Engineer: The site centres on a helical histidine, next to an arginine, in a DUF7344 domain-containing protein from Natronococcus. The binder is a 68-residue minibinder.

The target: MNEQTTTTPTLDSLSSDIAYDVLSNHRRRTLLALLTAHDRTLTVNDLTKEIAVQESDEQITNISGDELVQVAISLRHNHLPKLVDMGFIDYDERRSLVGPTEKLASLEPHLQSVSPTDVPT

The starting design: NRRKLTEEEIDEFLDVVFDAMDRFYRRRAAAAALGLPGPDEENLSNEELFDRIFDAAMRAVQAWLDRR

Structure prediction before any mutation:
């Protein structure tokens, strides 16, 4: 079978199609933006809290338990596995740690176009 | 007259939630390894599976609340 005509991986073609898919979900965009901004490993608890705060525009102590559970489940069941599979994050389930990968940096130009600029907190 | 949770209490809450999800997945894997005909969870829609996980997490949260 002929080799697919894939040039040396560039951000222009391959990353654009992949970026569109990955960034099609608002919560996934928020997650990746947070990891990029912190540029370090975060706990899943910290990720859950920060996502819930950003989505609700409320202080963490005013966010309902149901909303926190909904966010936590979506991360554990849906978004973290997808992002690990695509190579954008590392997720250590045993230690409850999520970290950026080098591949995530290649998404950064696309995050700038869709991520909110954090002017406050 | 329920008191709002502090940030430490929210971390404990989330620990309970994530632990419940981990237990759910471990039970699923164990049932599959034993060939048990538990609810055909690999054939569940993603929405149905999400609902099952949500229920498990909420039961664990309720048990945690009852102990406080």
């Amino acid at each position: 079978m002929n080799e697919q005509t894939t040039t040396t991986p560039t951000l222009d073609s391959l990353s654009s199609d992949i970026a569109y898919d990955v960034l099609s979900n608002h919560r996934r965009r928020t997650l990746l933006a947070l990891l990029t901004a912190h540029d370090r490993t975060l706990t899943v608890n910290d990720l859950t809290k920060e996502i819930a705060v950003q989505e609700s525009d409320e202080q963490i102590t005013n966010i309902s338990g149901d909303e926190l559970v909904q966010v936590a489940i979506s991360l554990r069941h849906n978004h973290l596995p997808k992002l690990v599979d695509m190579g954008f994050i590392d997720y250590d389930e045993r230690r409850s740690l999520v970290g950026p990968t080098e591949k995530l940096a290649s998404l950064e130009p696309h995050l700038q176009s869709v991520s909110p600029t954090d002017v406050p907190t | 007259n329920r008191r709002k949770l502090t940030e430490e209490e929210i971390d404990e809450f989330l620990d309970v939630v994530f632990d419940a999800m981990d237990r759910f997945y471990r039970r699923r894997a164990a049932a599959a390894a034993l060939g048990l005909p538990g609810p055909d969870e690999e054939n569940l829609s993603n929405e149905e599976l999400f609902d099952r996980i949500f229920d498990a997490a909420m039961r664990a949260v309720q048990a945690w609340l009852d102990r406080r």

Analyst: That histidine is target H77. Binder helix 1 runs from target K49 and N45 past V69 and I73 to R76 and H77, while helix 3 covers V69 through H77. Every structure and outcome here comes from computation, with nothing measured.

Engineer: Is F50->N, in binder helix 3, an improvement?

Analyst: No, it is predicted to be on par. The phenylalanine rests on target Q70, I73 and S74, while the small, polar asparagine meets only H77. That aromatic cover seems dispensable.

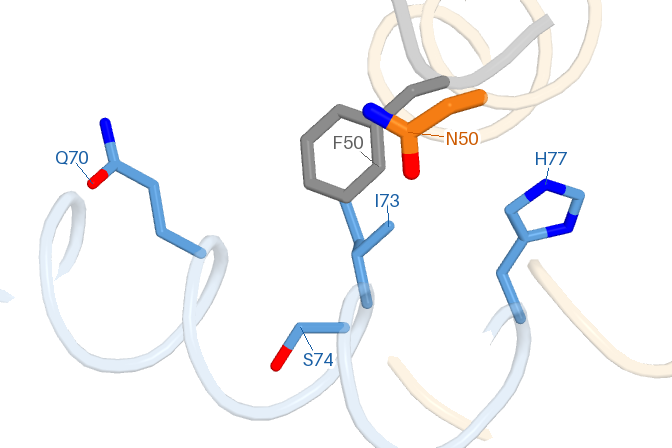
F50->N near target Q70, I73, S74 and H77, with the old side chain gray, the new one orange and target residues blue. The close-ups each come from a single predicted structure, whose polar contacts are dashed; the description keeps to bonds found in a majority of the models.

Engineer: Would F50->H lose grip?

Analyst: No, the modelled grip stays the same. Histidine keeps a ring against target I73 and gives up Q70 and S74 at no apparent cost.

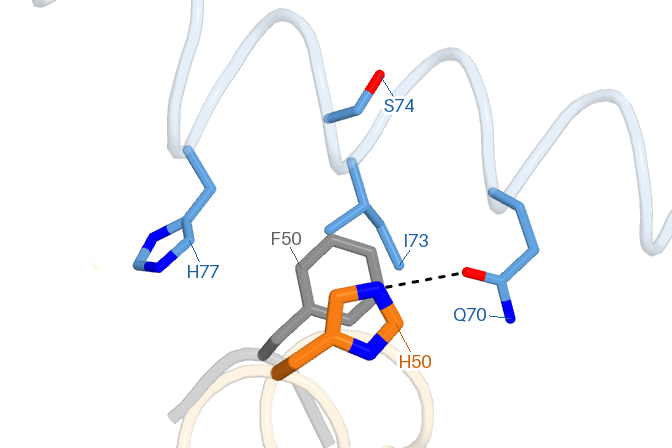
F50->H beside target Q70, I73, S74 and H77.

Engineer: How do F13->M in helix 1 and I53->M in helix 3 fare together?

Analyst: The variant is predicted to outperform the start, so it becomes the incumbent. M13 keeps target G65 and L68 but leaves V69, and M53 touches I73 and H77 as isoleucine does. Binder I10 now reaches L68, and binder E7 forms a salt bridge with K49. Flexible methionines may let the helices settle better, though neither mutation can be credited separately.

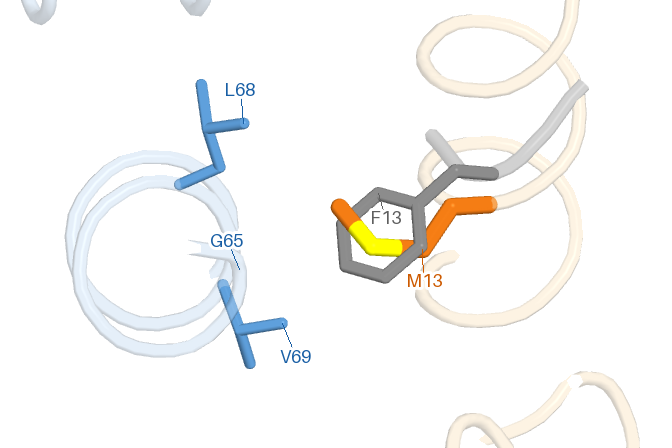
F13->M beside target G65, L68 and V69.

Engineer: Does F18->Y in helix 1, with F50->N, improve on that?

Analyst: No, it is a large predicted step backward. Y18 still leans on target R76, but a backbone hydrogen bond to it gives way to one with the backbone of E93. N50 merely grazes H77. Since F50->N is neutral in the starting design, suspicion falls on the tyrosine, though the contacts don't explain so large a drop.

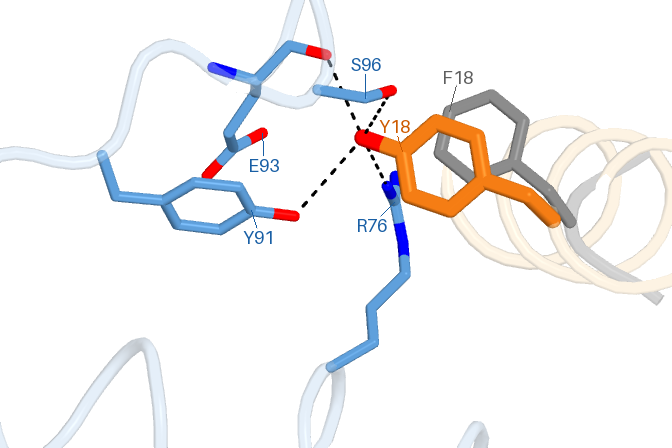
F18->Y near target R76, Y91, E93 and S96.

Engineer: Would F54->L, in helix 3, weaken the hold?

Analyst: Yes, the predicted hold loosens. Phenylalanine spans target V69, Q70 and I73, whereas leucine reaches only I73. Binder V17 also loses V69, so thinner cover of that hydrophobic residue may be the cost.

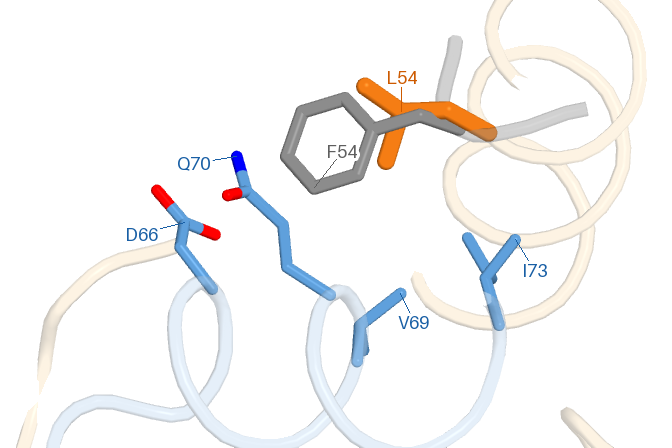
F54->L near target D66, V69, Q70 and I73.

Engineer: How does L5->A with F50->M compare?

Analyst: It probably matches the incumbent. Binder position 5, in a loop, only brushes target T61 with either side chain. M50 retains I73, S74 and H77 and drops Q70 and T121, again suggesting an undemanding position.

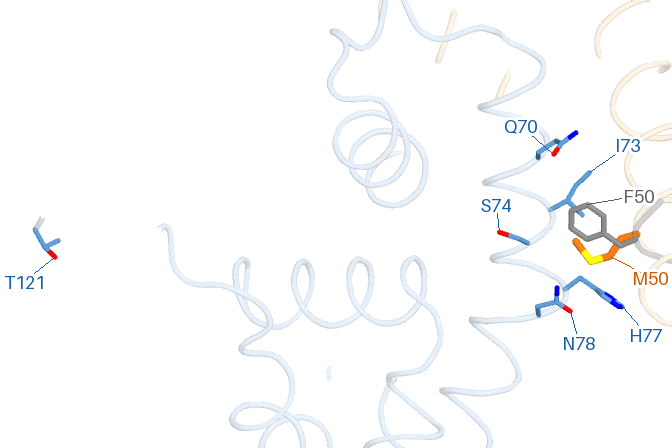
F50->M near target Q70, I73, S74, H77, N78 and T121.

Engineer: Is F18->E any better?

Analyst: No, the prediction is level. Glutamate still lies against target R76, trading a backbone hydrogen bond for a salt bridge, and it hydrogen-bonds to S96. Opposite charges suit each other here, perhaps just enough to offset losing the ring and the bridge from binder E7 to K49.

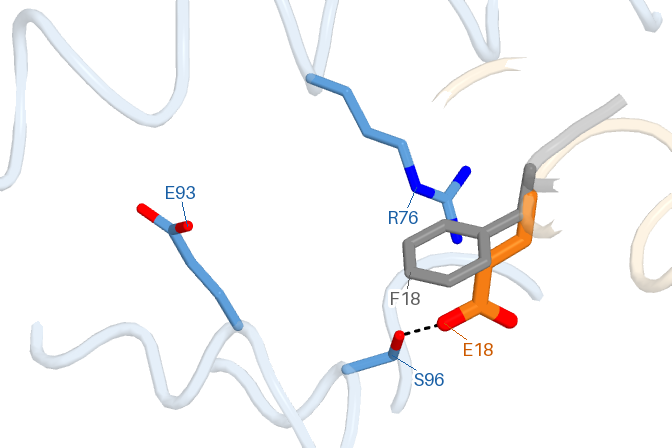
F18->E near target R76, E93 and S96.

Engineer: Would L5->E with L14->R cost any grip?

Analyst: Yes, predicted grip falls sharply, and no reliable placement emerges. L5 is peripheral, but L14, in helix 1, nestles against target N45 and T48. A long, positive arginine might crowd that spot and repel nearby K49, although the pair leaves the cause uncertain.

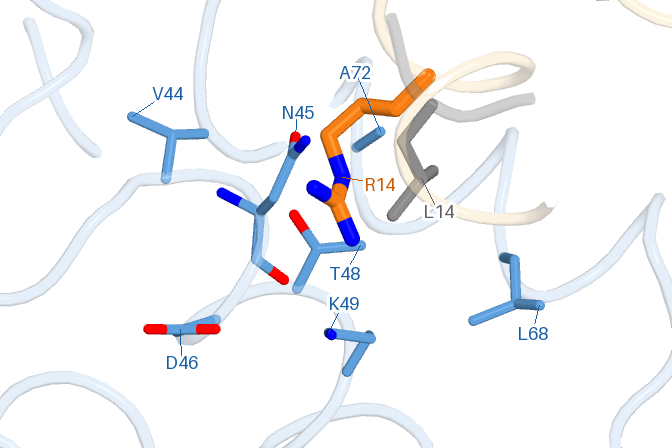
L14->R laid onto the earlier design's pose, near target N45, T48, K49 and L68.

Engineer: What does M21->A, in helix 1, do?

Analyst: It is expected to outperform the incumbent, and takes its place. Methionine touches target I73 and R76, while alanine touches only R76. Further along the helix, binder L14 gains K49 and binder D11 gains a backbone hydrogen bond to N45. Removing bulk may let the helix seat better, and alanine favors helices.

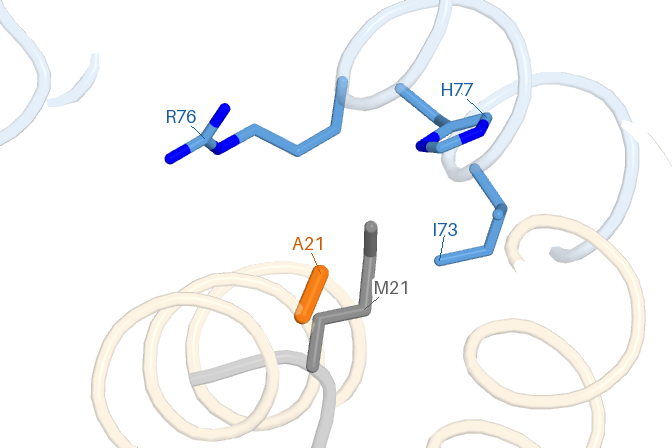
M21->A beside target I73, R76 and H77.

Engineer: Does Y25->E, in helix 1, improve things?

Analyst: No, it is computed to be on par. Tyrosine lies on target R76 and hydrogen-bonds to H77, including its backbone. Glutamate hardly reaches either, and binder L49 loses H77 too. The contacts don't explain why this costs so little.

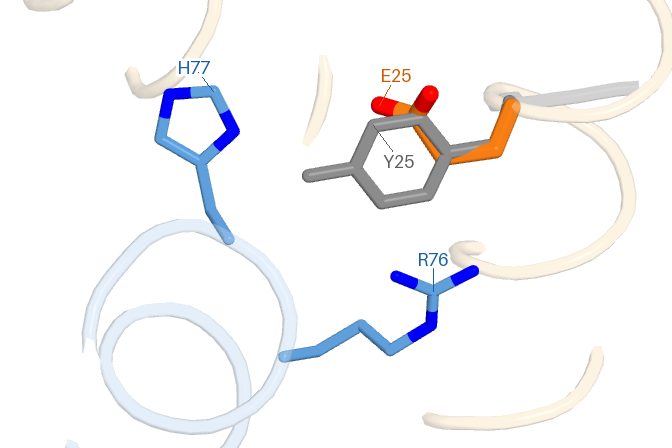
Y25->E beside target R76 and H77.

Engineer: Would L14->F with V17->L slacken the grip?

Analyst: Yes, by a wide predicted margin, with no trustworthy pose. In the incumbent, L14 fits against target N45, T48 and K49, and V17, a turn further along, against V69 and I73. Both replacements are greasy but larger, so crowding at either is plausible.

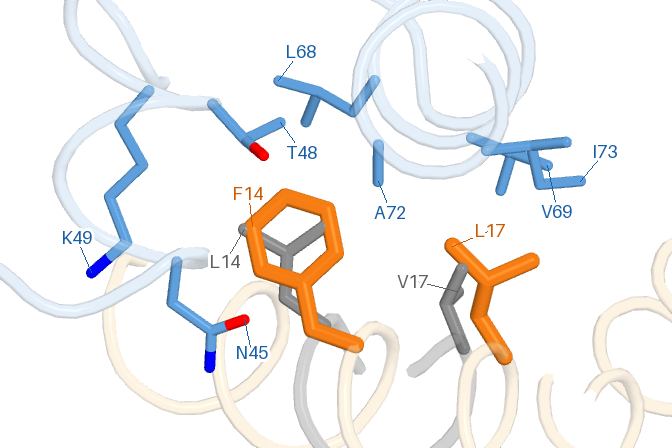
L14->F and V17->L near target N45, T48, K49, V69 and I73.

Engineer: Where does Y25->E with F54->L stand?

Analyst: It probably equals the incumbent. E25 again forfeits the hydrogen bonds to target H77. L54 exchanges Q70 for I73 and this time keeps V69, which binder M13 also reaches. That continued cover may be why leucine is tolerated.

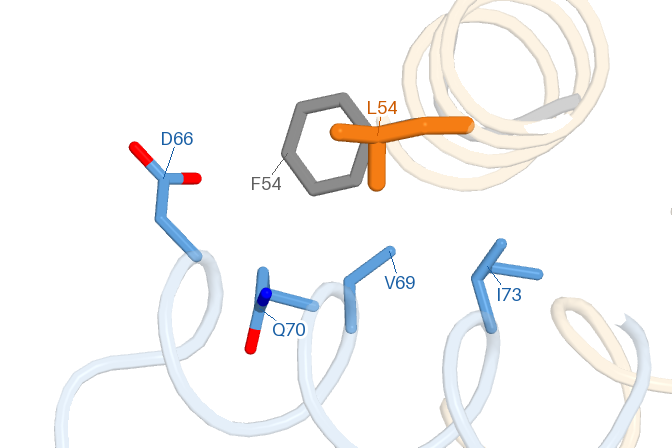
F54->L beside target D66, V69, Q70 and I73.

Engineer: Is L49->V with F50->H an advance?

Analyst: No, the predictions are about even. In helix 3, valine touches target H77 just as leucine does. H50 gives up Q70 and S74 but retains I73 and H77, which seems to suffice.

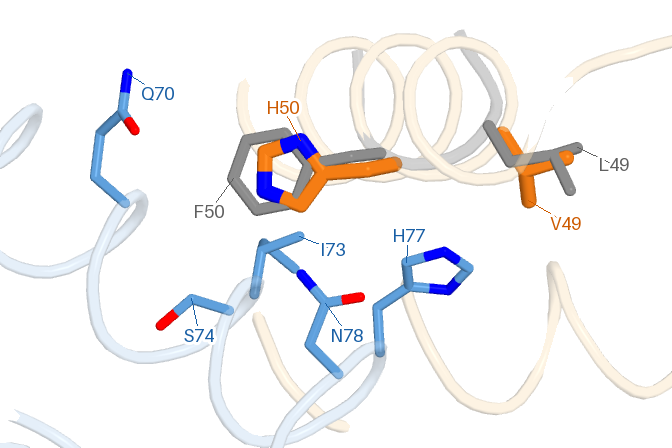
F50->H and L49->V near target Q70, I73, S74, H77 and N78.

Engineer: Would Y25->E with F50->H loosen the binder?

Analyst: No, its modelled grip holds steady. E25 falls away from target R76 and H77, while H50 stays on I73 and H77 and binder F54 picks up I73. The two trims appear tolerable even together.

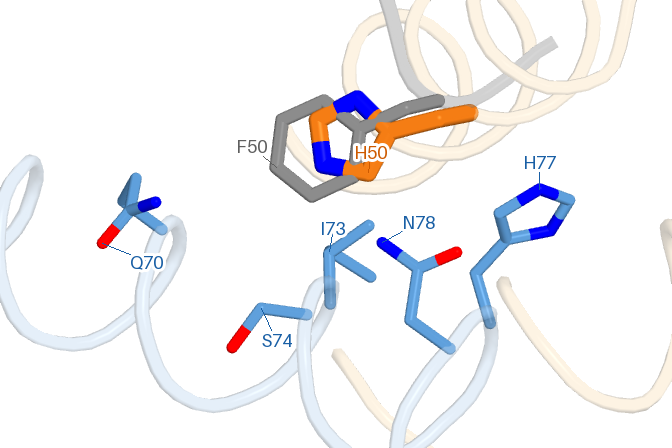
F50->H near target Q70, I73, S74, H77 and N78.

Engineer: How does F54->L alone fare on the present incumbent?

Analyst: It is predicted to match it. Leucine swaps target Q70 for I73 and keeps V69, joined there by binder M13. The same mutation loses V69 and does worse before M21->A, so its effect evidently depends on the surrounding packing.

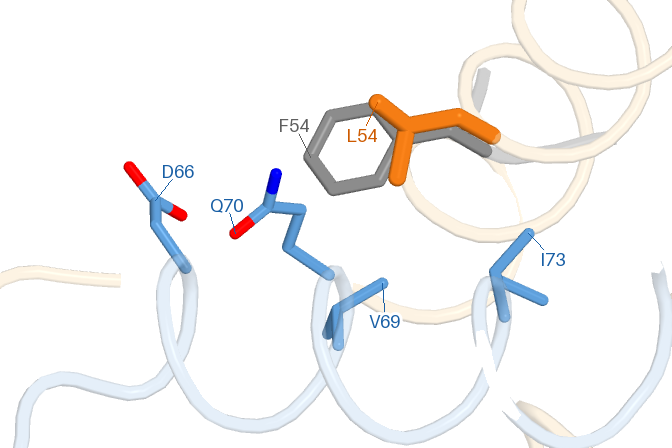
F54->L among target D66, V69, Q70 and I73.

Engineer: Is M13->F with V17->S an improvement?

Analyst: No, it is a major predicted setback. The restored F13 keeps target G65 and trades L68 for V69. S17 keeps V69 but loses I73, and the bridge from binder E7 to K49 disappears. A small hydroxyl is poor company for hydrophobic residues, but either mutation could contribute.

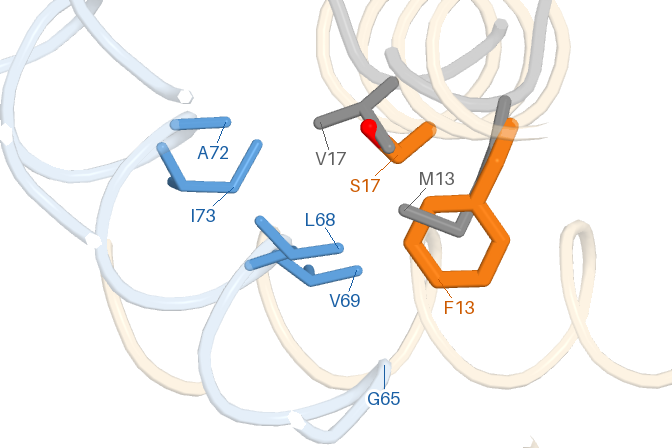
M13->F and V17->S near target G65, L68, V69, A72 and I73.

Engineer: Would L14->K with N46->A lose grip?

Analyst: Yes, heavily in the prediction, which settles on no dependable pose. Lysine puts a long, charged chain where leucine meets target N45, T48 and K49. Alanine removes the helix 3 amide that hydrogen-bonds to H77 and N78. Either could be responsible.

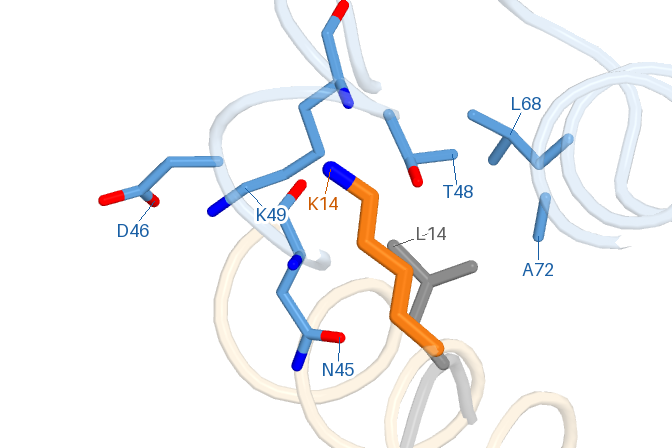
L14->K laid onto the earlier design's pose, near target N45, T48, K49 and L68.

Engineer: How does L14->Y compare?

Analyst: It is predicted to underperform badly, again without a credible pose. As a lone mutation, it shows that disturbing leucine's fit against target N45, T48 and K49 is enough. Arginine, lysine, phenylalanine and tyrosine are all longer or bulkier, so limited room is a likely common explanation.

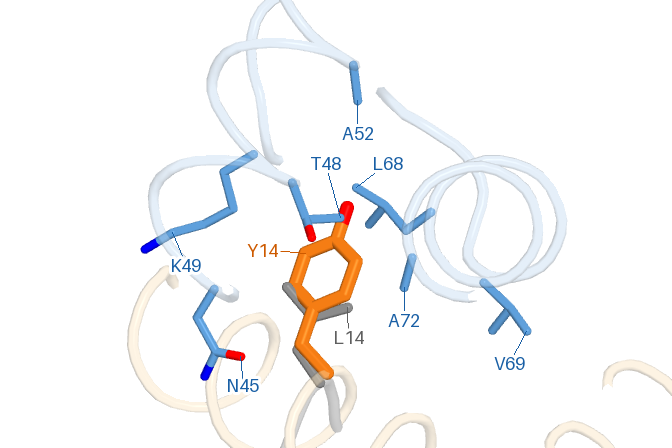
L14->Y laid onto the earlier design's pose, near target N45, T48, K49, L68 and A72.

Engineer: Does D22->A, in helix 1, help?

Analyst: No, it is expected to be on par. Aspartate forms a salt bridge with target R76 but sits near the like-charged E93. Alanine only skims E93, so the lost attraction and relieved repulsion may cancel.

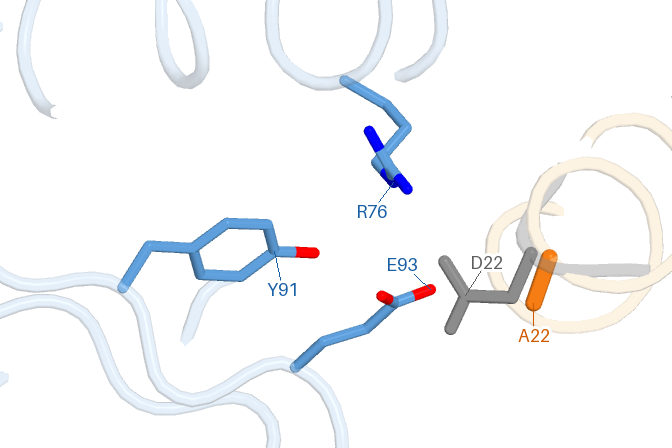
D22->A near target R76, Y91 and E93.

Engineer: Which design comes out best overall?

Analyst: The one carrying F13->M, I53->M and M21->A. It is predicted to bind better than the start, with a confidently modelled interface.

Its sequence: NRRKLTEEEIDEMLDVVFDAADRFYRRRAAAAALGLPGPDEENLSNEELFDRMFDAAMRAVQAWLDRR

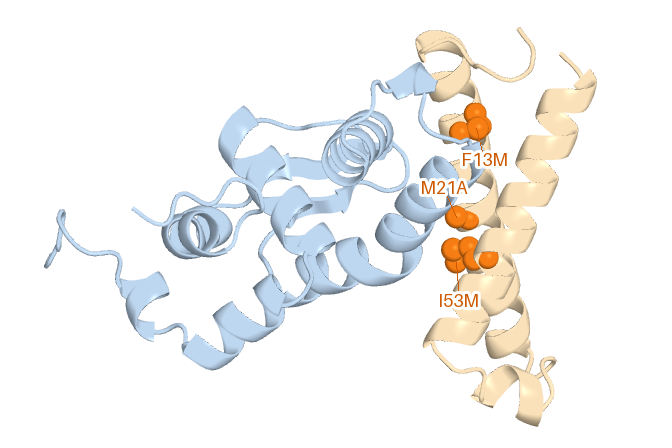
The final complex, target pale blue and binder pale orange, with side chains that differ from the start as orange spheres.

Engineer: So what does this target want from a binder?

Analyst: The predictions favor a close, uncrowded fit along helix 1: leucine at binder position 14 against target N45, T48 and K49, valine at 17 against V69 and I73, and a small alanine at 21 beside R76. They favor methionines at 13 and 53 as a pair, and a hydrophobic side chain at 54 that keeps V69 covered. Binder N46 is worth retaining for its hydrogen bonds to H77 and N78, though its contribution is not isolated.

Binder positions 22, 25, 49 and 50 tolerate the substitutions tried, and 18 accepts phenylalanine or glutamate against R76. The clearest thing to avoid is a longer or bulkier residue at 14. Leucine or serine at 17 and tyrosine at 18 are also suspect, on evidence from paired mutations only.